The target was a DUF4280 domain-containing protein from Hymenobacter.

Target sequence: MADRPSHEYIQAGALLQCDKGSLPCPLSVPPRTPTVGGQPWCNTNDRDPVVNRLNFGVCAVTQKACPATCQPTQWQNVQTSVDVAGRPALLDSSFIMCAVGGRLTFLTSGQLV

Starting nanobody, numbered sequentially along the chain: QVQLVESGGGPVEAGGSLRLSCAASGRTFSIIYMAWFRQAPGKEREFLSVLIWEVGRTSIADSVKGRFTMSRDPAKITVYLQMNGLKPEDTAVYYCAAARRPRFRRRYSPGFYDDWGQGTQVTVSS

The two are predicted to dock like this:
């Protein structure tokens, strides 16, 4: 049996990229369990520009600072069978669209091993 | 493309210390990970440590934990490998590597990395 493609769950400190932004952004999350290597896992609630400290620099669509205009929608391609503090876990392949027009994807999972 | 230049290798007595440096240049804004590997004659490249560039978090291989540490200087776009308590078994060519593409899993594998330095020789005598 050929090996299946593997994926990683996302933990705090994972780097996000917006395809309309100028800088990547570490995903900050509130304290919760479970943790991996001392960092909380992320879930589908981790889409709040204030709580999760989302800032992708200058937005190419608005020409303004991202935090002022950032409108994340819903995480896609999530692991519905894995619960993190009451919500589905995020995967390395998960993405979320910003209503302004940007696509947010992960550059790292936050895991080192 | 990112160019990597290692320095700081050389001969050292057993029990001694060395600090290796790896300076990055070129499209350095694209760096996601930096890592150290080593290769002794007749052996495969061995993973030593990895660092997430944006935040500076590191992990070190169990075989050298407690003796080696990795760090960075963001202003110089440089990573370091501090090696203490050196043994003859540490004799190898030490390589710096960078990953510029979003990849996941197997950060210990050489195939994970896109750019490599030329290597710097470390020779530990008895």
């Amino acid at each position: 049996m050929a090996d299946r493609p593997s994926h990683e769950y996302i933990q705090a400190g994972a780097l996000l990229q917006c395809d309309k932004g100028s800088l990547p952004c570490p995903l900050s999350v509130p304290p919760r369990t479970p943790t991996v290597g001392g960092q909380p896992w992320c879930n589908t609630n981790d889409r709040d520009p204030v709580v999760n400290r989302l800032n992708f620099g200058v937005c190419a669509v608005t020409q303004k600072a991202c935090p002022a205009t950032c409108q994340p929608t819903q995480w896609q391609n999530v692991q519905t069978s894995v619960d993190v503090a009451g919500r589905p876990a995020l995967l390395d392949s998960s993405f979320i669209m910003c209503a302004v027009g940007g696509r947010l994807t992960f550059l790292t999972s936050g895991q080192l091993v | 493309q990112v160019q990597l230049v290692e320095s700081g290798g050389g001969p050292v007595e057993a029990g001694g210390s060395l600090r290796l440096s790896c300076a990055a240049s070129g499209r350095t804004f694209s760096i996601i990970y930096m890592a150290w590997f080593r290769q002794a004659p007749g052996k495969e490249r061995e993973f030593l440590s990895v660092l997430i560039w944006e935040v500076g978090r590191t992990s070190i291989a169990d075989s050298v934990k407690g003796r080696f540490t990795m760090s960075r200087d963001p202003a110089k776009i440089t990573v370091y490998l501090q090696m203490n308590g050196l043994k003859p078994e540490d004799t190898a060519v030490y390589y710096c590597a960078a990953a510029r593409r979003p990849r996941f899993r197997r950060r210990y594998s050489p195939g994970f990395y896109d750019d490599w330095g030329q290597g710097t020789q470390v020779t530990v005598s008895s």

All structures and binding outcomes here were computed rather than measured.

## Mutant 1: positions 54, 58 and 104

The nanobody received phenylalanine in place of Glu54 and tyrosine in place of Thr58 in CDR2, plus tryptophan in place of Phe104 in CDR3. On the target, Glu54 had touched Leu15 and Pro24, Thr58 had grazed Leu112, and Phe104 had rested against Glu8, Asp92 and the stretch from Phe106 to Ser109.

In simulations, this mutant was predicted to bind more favorably than the starting design, and it became the template. All three positions kept their partners, and the binder's Tyr33 gained a hydrogen bond to the backbone of target Gln111. Added hydrophobic surface may have helped, though no single edit could be credited yet.

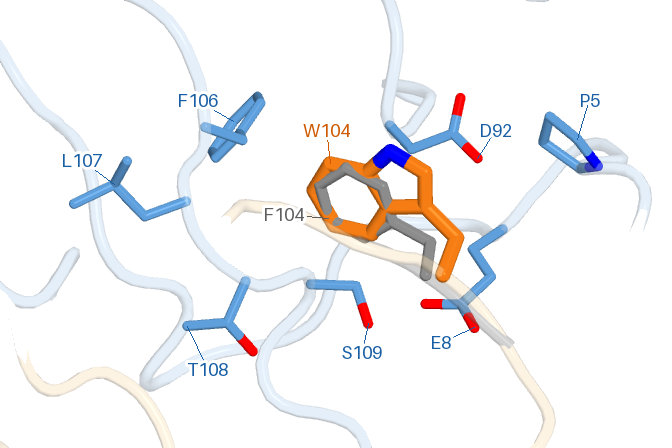
Tryptophan in place of Phe104 near target Glu8, Asp92 and Phe106 to Ser109, with the old side chain gray, the new one orange and target residues blue. These views use one predicted model apiece and draw its polar contacts as dashes; only those that persist from model to model count as bonds in the text.

## Mutant 2: positions 32, 102 and 106

Next came leucine in place of Ile32 in CDR1, aspartate in place of Pro102 and histidine in place of Arg106. Ile32 had touched target Leu107 and Thr108, Pro102 had touched Leu107, and Arg106 had no lasting partner.

Under these edits, the predicted interface became weaker, so the template stayed. Leu32 kept both contacts, and His106 reached target Asp3 and Arg4. Asp102 formed a salt bridge with target Arg4, but left Leu107 and sat near the target's negative Glu8. That repulsion was a plausible, unisolated cause.

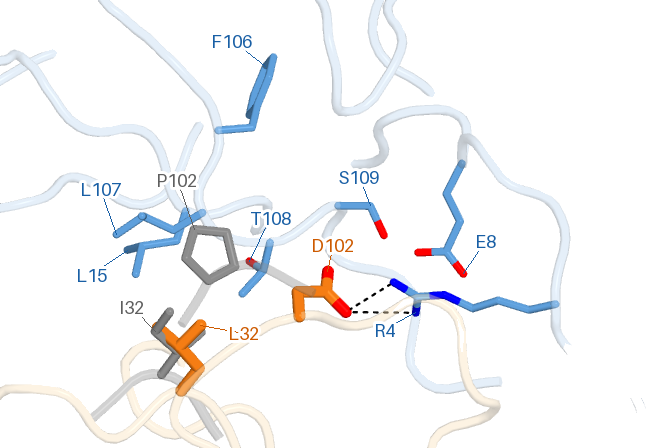
Leucine in place of Ile32 and aspartate in place of Pro102, with target Arg4, Glu8, Leu107 and Thr108.

## Mutant 3: position 107

This edit put tyrosine in place of the binder's Arg107. The arginine had formed a salt bridge with target Glu8, hydrogen-bonded to the backbone of Gln111 and Val113, and leaned against Gln111 and Leu112.

There was reason to expect far weaker binding than the template's. No reliable bound arrangement emerged, probably because tyrosine offered neither the charge nor arginine's several hydrogen-bond donors.

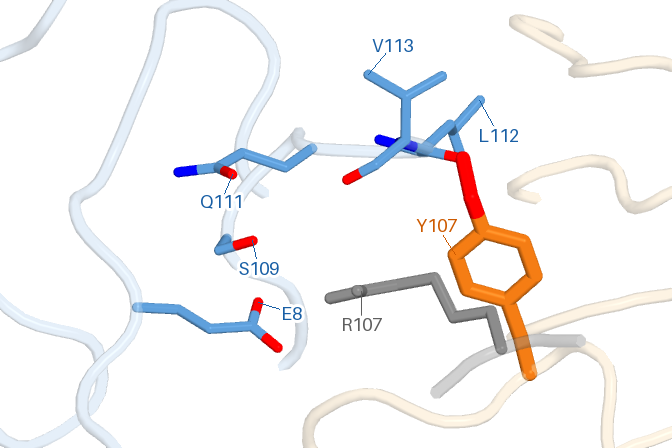
Tyrosine in place of Arg107, with target Glu8 and Gln111 to Val113.

## Mutant 4: positions 57, 105 and 106

This mutant had threonine in place of Arg57, tyrosine in place of Arg105 and phenylalanine in place of Arg106. Arg57 had touched target Gln39 and Leu112 and hydrogen-bonded to the Gly110 backbone. Arg105 had lain against target Glu8, bonding to it through its own backbone, while Arg106 had no steady contact.

The mutant was predicted to bind far less favorably than the template and could not be placed with confidence. Losing two engaged arginines, or three positive charges, might each explain that.

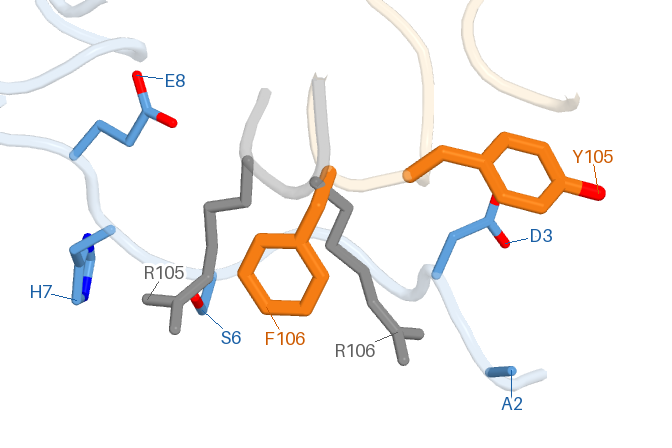
Tyrosine in place of Arg105 and phenylalanine in place of Arg106, overlaid on the template's pose near target Asp3, Ser6 and Glu8.

## Mutant 5: position 107

Here asparagine went in place of Arg107, the binder's link to target Glu8 and the Gln111 to Val113 loop.

The computed interface became far weaker, with no dependable docking. Asparagine can donate hydrogen bonds, but it is neutral and was probably too short to span those partners.

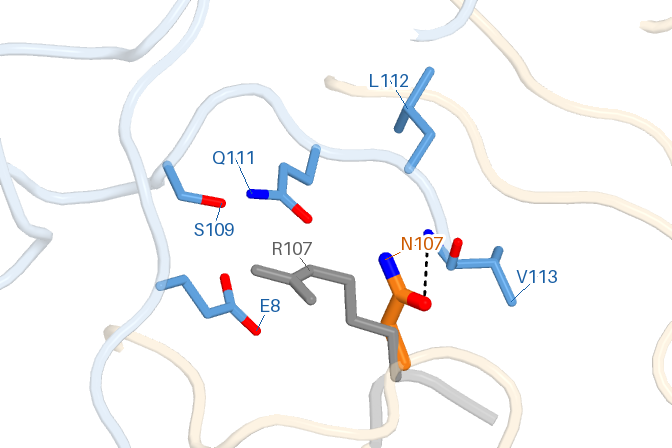
Asparagine in place of Arg107, with target Glu8 and Gln111 to Val113.

## Mutant 6: position 107

Glycine in place of Arg107 removed the side chain that had paired with target Glu8 and lain along Leu112.

Binding was expected to be far weaker, and the complex was again uncertain. Glycine has no side chain to clash, so the losses here likely reflected arginine's missing interactions rather than crowding.

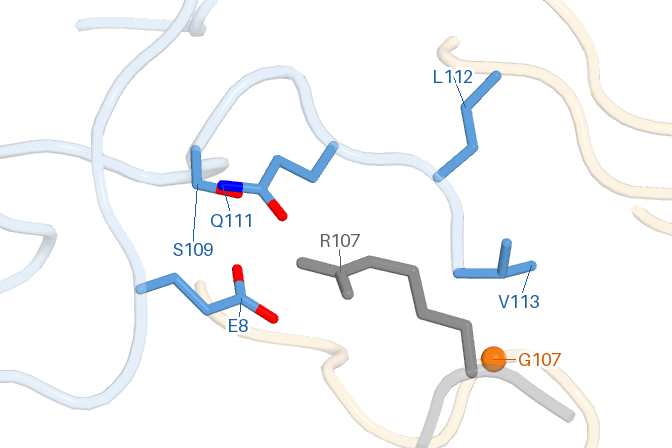
Glycine in place of Arg107, with target Glu8 and Gln111 to Val113.

## Mutant 7: position 102

The only edit was glutamate in place of Pro102, whose ring had rested on target Leu107.

In simulations, this mutant was predicted to bind far less favorably than the template, without a trustworthy pose. As with aspartate, an acid probably suited neither the target's leucine nor its nearby Glu8. Proline may also have helped hold CDR3 in shape.

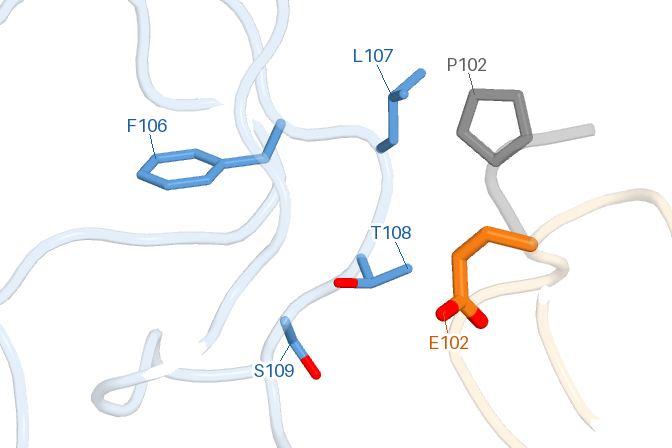
Glutamate in place of Pro102, with target Phe106 to Ser109.

## Mutant 8: position 52

This mutant carried leucine in place of Ile52, a CDR2 residue that had touched target Gly110 and Leu112.

The predicted interface became stronger, making this the template. Leu52 touched only Gly110, while the binder's Arg105 regained a contact with target Ser6. The contacts did not clearly explain the gain; leucine's branching, farther from the backbone, may have fitted more comfortably.

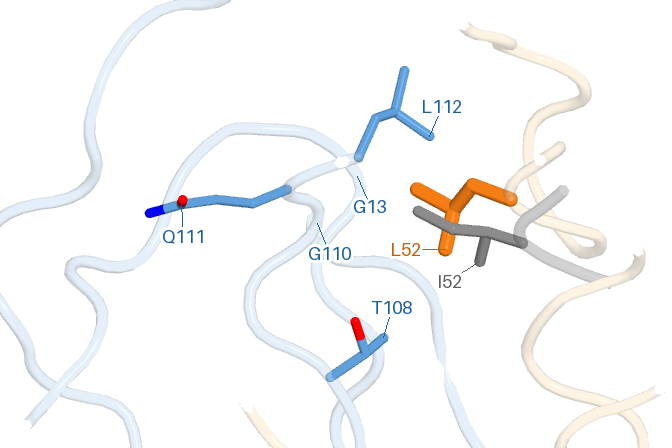
Leucine in place of Ile52, with target Thr108, Gly110 and Leu112.

## Mutant 9: positions 58, 102 and 107

The edits were phenylalanine in place of Tyr58, valine in place of Pro102 and leucine in place of Arg107. On the target, Tyr58 had brushed Leu112, Pro102 had touched Leu107, and Arg107 had linked Glu8 with Gln111 to Val113.

There was reason to expect far weaker binding, and no convincing complex formed. Given the earlier single edits, losing Arg107 was probably enough, which left the other two edits unjudged.

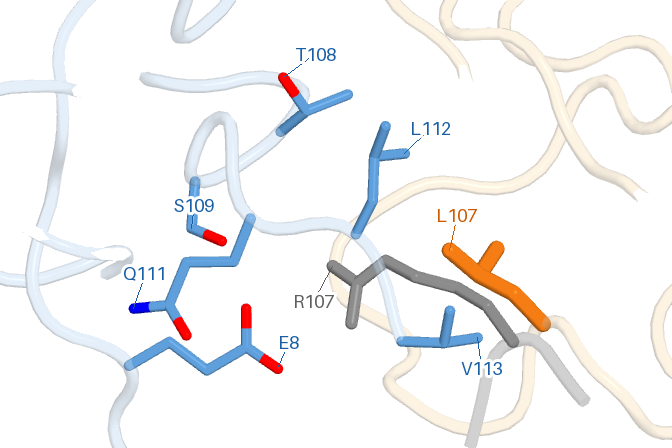
Leucine in place of Arg107, with target Glu8 and Gln111 to Val113.

## Mutant 10: position 54

Glutamate in place of Phe54 restored the starting residue, removing a ring that had lain on target Leu15 and Pro24.

The mutant's computed binding was less favorable than the template's, so Phe54 stayed. Glu54 touched target Leu15 and Pro26 but no longer Pro24. This nonpolar patch likely preferred a ring to a carboxylate, which is costly to pull out of water.

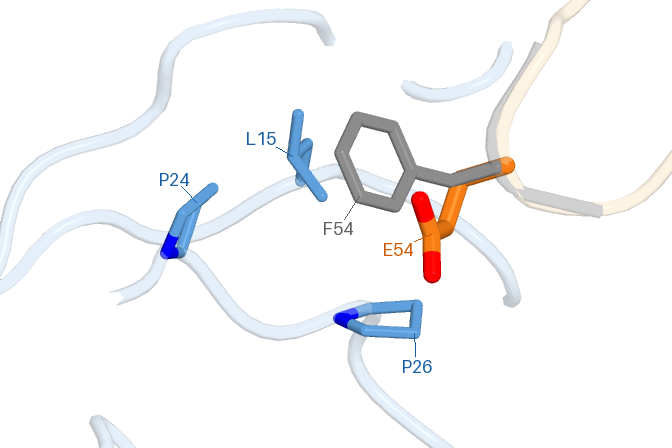
Glutamate in place of Phe54, with target Leu15, Pro24 and Pro26.

## Mutant 11: positions 32, 57 and 58

This one combined glutamate in place of Ile32, proline in place of Arg57 and leucine in place of Tyr58. Ile32 had touched target Thr108, and Tyr58 had skimmed Leu112. Arg57 had hydrogen-bonded to the backbone of target Ala12 and Gly110 and touched Gln39 and Leu112.

Under these edits, the modelled interface became far weaker, with no reliable pose. Proline could not have replaced arginine's hydrogen bonds, but a charge at position 32 was also a possible cause.

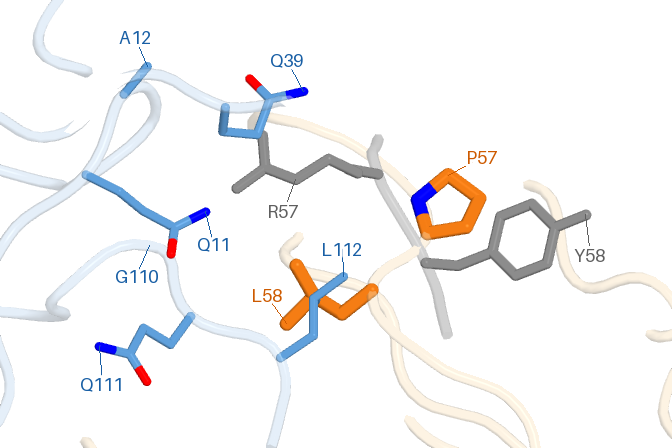
Proline in place of Arg57 and leucine in place of Tyr58, overlaid on the template's pose near target Ala12, Gln39, Gly110 and Leu112.

## Mutant 12: position 104

Phenylalanine in place of Trp104 brought back the original ring. The tryptophan had covered target Glu8, Asp92 and Phe106 to Ser109.

Weaker binding was expected, and the template kept Trp104. Phe104 reached the same partners, although the binder's Tyr33 lost a hydrogen bond to target Thr108. Tryptophan's larger ring probably filled this broad site more completely.

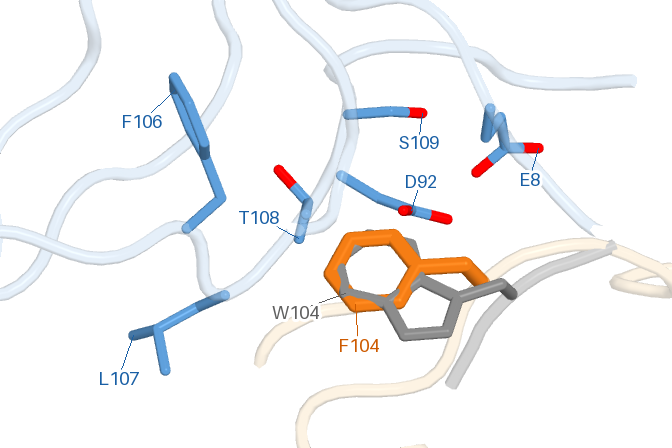
Phenylalanine in place of Trp104, with target Glu8, Asp92 and Phe106 to Ser109.

## Mutant 13: position 107

Aspartate in place of Arg107 reversed the charge of the residue that had bridged target Glu8 and the backbone of Gln111 and Val113.

In simulations, the mutant was predicted to bind far less favorably than the template and found no credible pose. Like every other replacement here, it lacked a long, positive side chain, and it may also have repelled Glu8.

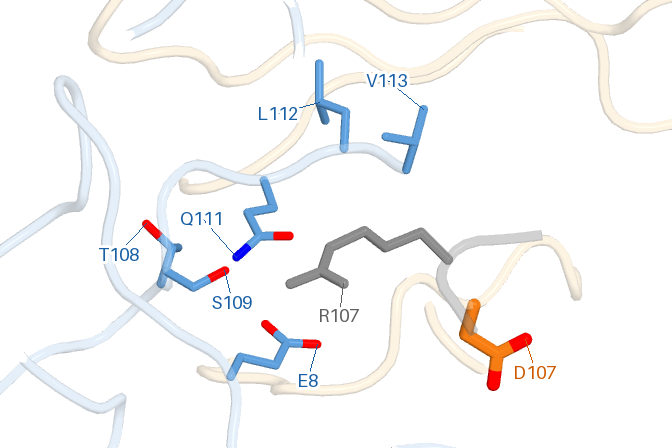
Aspartate in place of Arg107, with target Glu8 and Gln111 to Val113.

## Mutant 14: position 58

Phenylalanine in place of Tyr58 removed a hydroxyl from a residue that had only grazed target Leu112.

The predicted interface became neither appreciably stronger nor weaker, and Tyr58 stayed. Phe58 made the same glancing contact, suggesting that the hydroxyl contributed little.

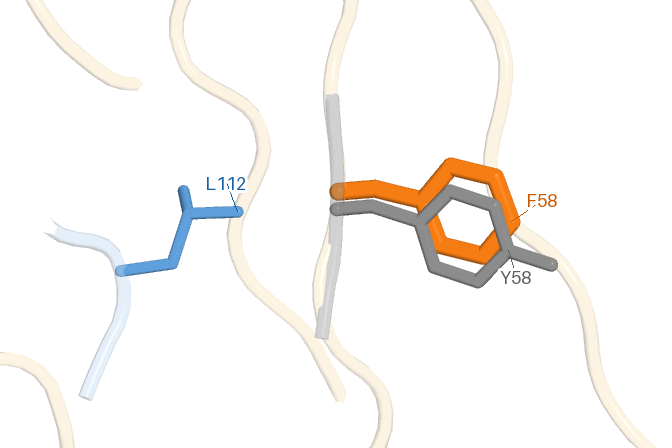
Phenylalanine in place of Tyr58, with target Leu112.

## Mutant 15: position 105

This edit put proline in place of Arg105, which had touched target Ser6 and Glu8 and used its backbone to hydrogen-bond with Glu8.

There was reason to expect far weaker binding than the template's. Pro105 hardly reached either partner, the hydrogen bond vanished, and the neighboring Trp104 lost target Glu8 and Phe106. Proline has no backbone NH and restricts loop shape, so it probably disturbed both binder positions.

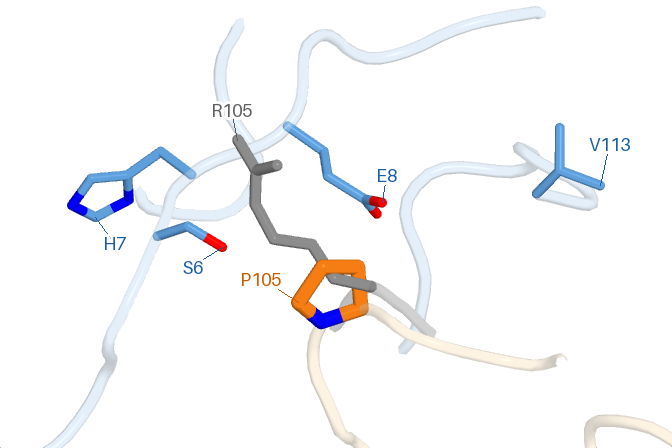
Proline in place of Arg105, with target Ser6, His7 and Glu8.

## Mutant 16: position 51

Arginine went in place of Leu51, a CDR2 residue with only marginal contact to target Leu112.

The mutant's modelled binding was less favorable than the template's. Arg51 was equally marginal, and the binder's Leu52 even gained target Leu112, so the contacts did not explain the drop. The charge may have disrupted the nanobody's own packing.

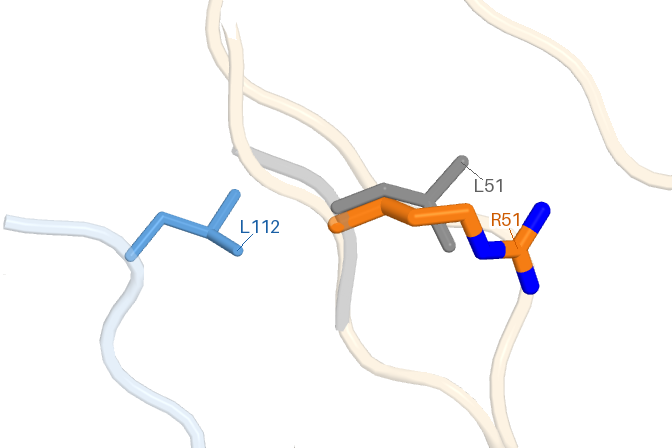
Arginine in place of Leu51, with target Leu112.

## Mutant 17: position 32

Leucine in place of Ile32 was now tested alone. In this template, the isoleucine had touched only target Thr108.

The computed interface became far stronger, and this mutant became the template. Leu32 reached both target Leu107 and Thr108. The binder's Leu52 gained target Thr108 and Leu112, and its Val55 gained Pro26, though its Tyr33 lost two hydrogen bonds. Leucine's shape probably let CDR1 and CDR2 settle more snugly. Mutant 2 had included this edit, so its companions, or the older template, had likely masked the benefit.

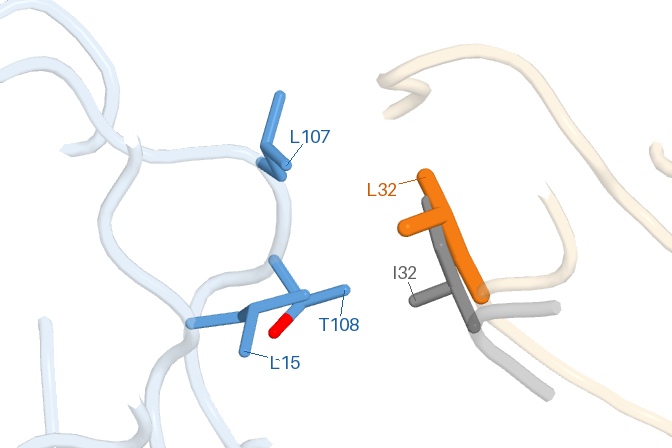
Leucine in place of Ile32, with target Leu15, Leu107 and Thr108.

## Mutant 18: position 51

Arginine in place of Leu51 was tried on the updated template, where the leucine still just brushed target Leu112.

Binding was again expected to be weaker, so Leu51 stayed. Arg51 made no new contact, and the binder's Arg57 lost target Leu112. An indirect effect on CDR2's shape would fit both attempts.

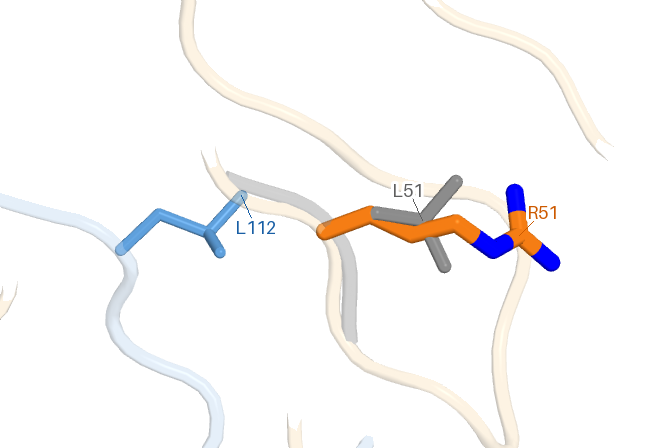
Arginine in place of Leu51, with target Leu112.

## The final design and what the target wanted

Mutant 17 was the best overall, carrying Leu32, Leu52, Phe54, Tyr58 and Trp104. Its modelled interface was confident, and its predicted binding was far better than the starting design's.

Final sequence: QVQLVESGGGPVEAGGSLRLSCAASGRTFSILYMAWFRQAPGKEREFLSVLLWFVGRYSIADSVKGRFTMSRDPAKITVYLQMNGLKPEDTAVYYCAAARRPRWRRRYSPGFYDDWGQGTQVTVSS

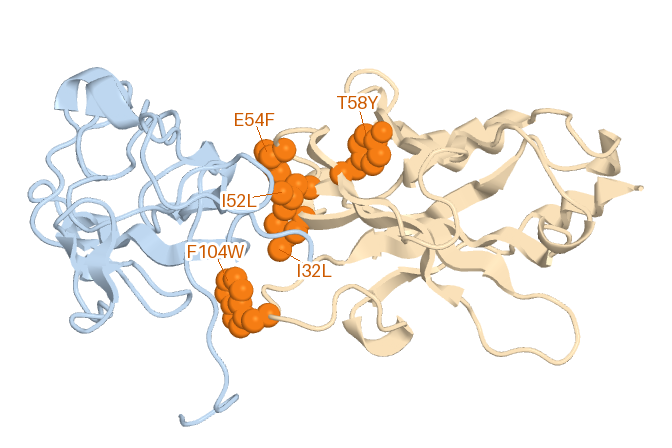
The final complex, with the target pale blue, the binder pale orange and side chains that differ from the start as orange spheres.

The predictions favored a long, positive arginine at binder position 107, joining target Glu8 to the backbone of Gln111 and Val113. They also favored a large aromatic, tryptophan, at 104 against the target's Phe106 to Ser109, and a backbone at 105 able to hydrogen-bond with Glu8.

Around that core, they preferred nonpolar side chains: leucine at 32 and proline at 102 on target Leu107, leucine at 52 by Gly110 and Leu112, and phenylalanine at 54 on Leu15 and Pro24. The binder's Arg57 looked worth keeping for its hydrogen bonds, though it was never edited alone, while position 58 accepted tyrosine or phenylalanine. The predictions argued against acids at 54 and 102, proline at 105, arginine at 51, and every replacement tried for Arg107.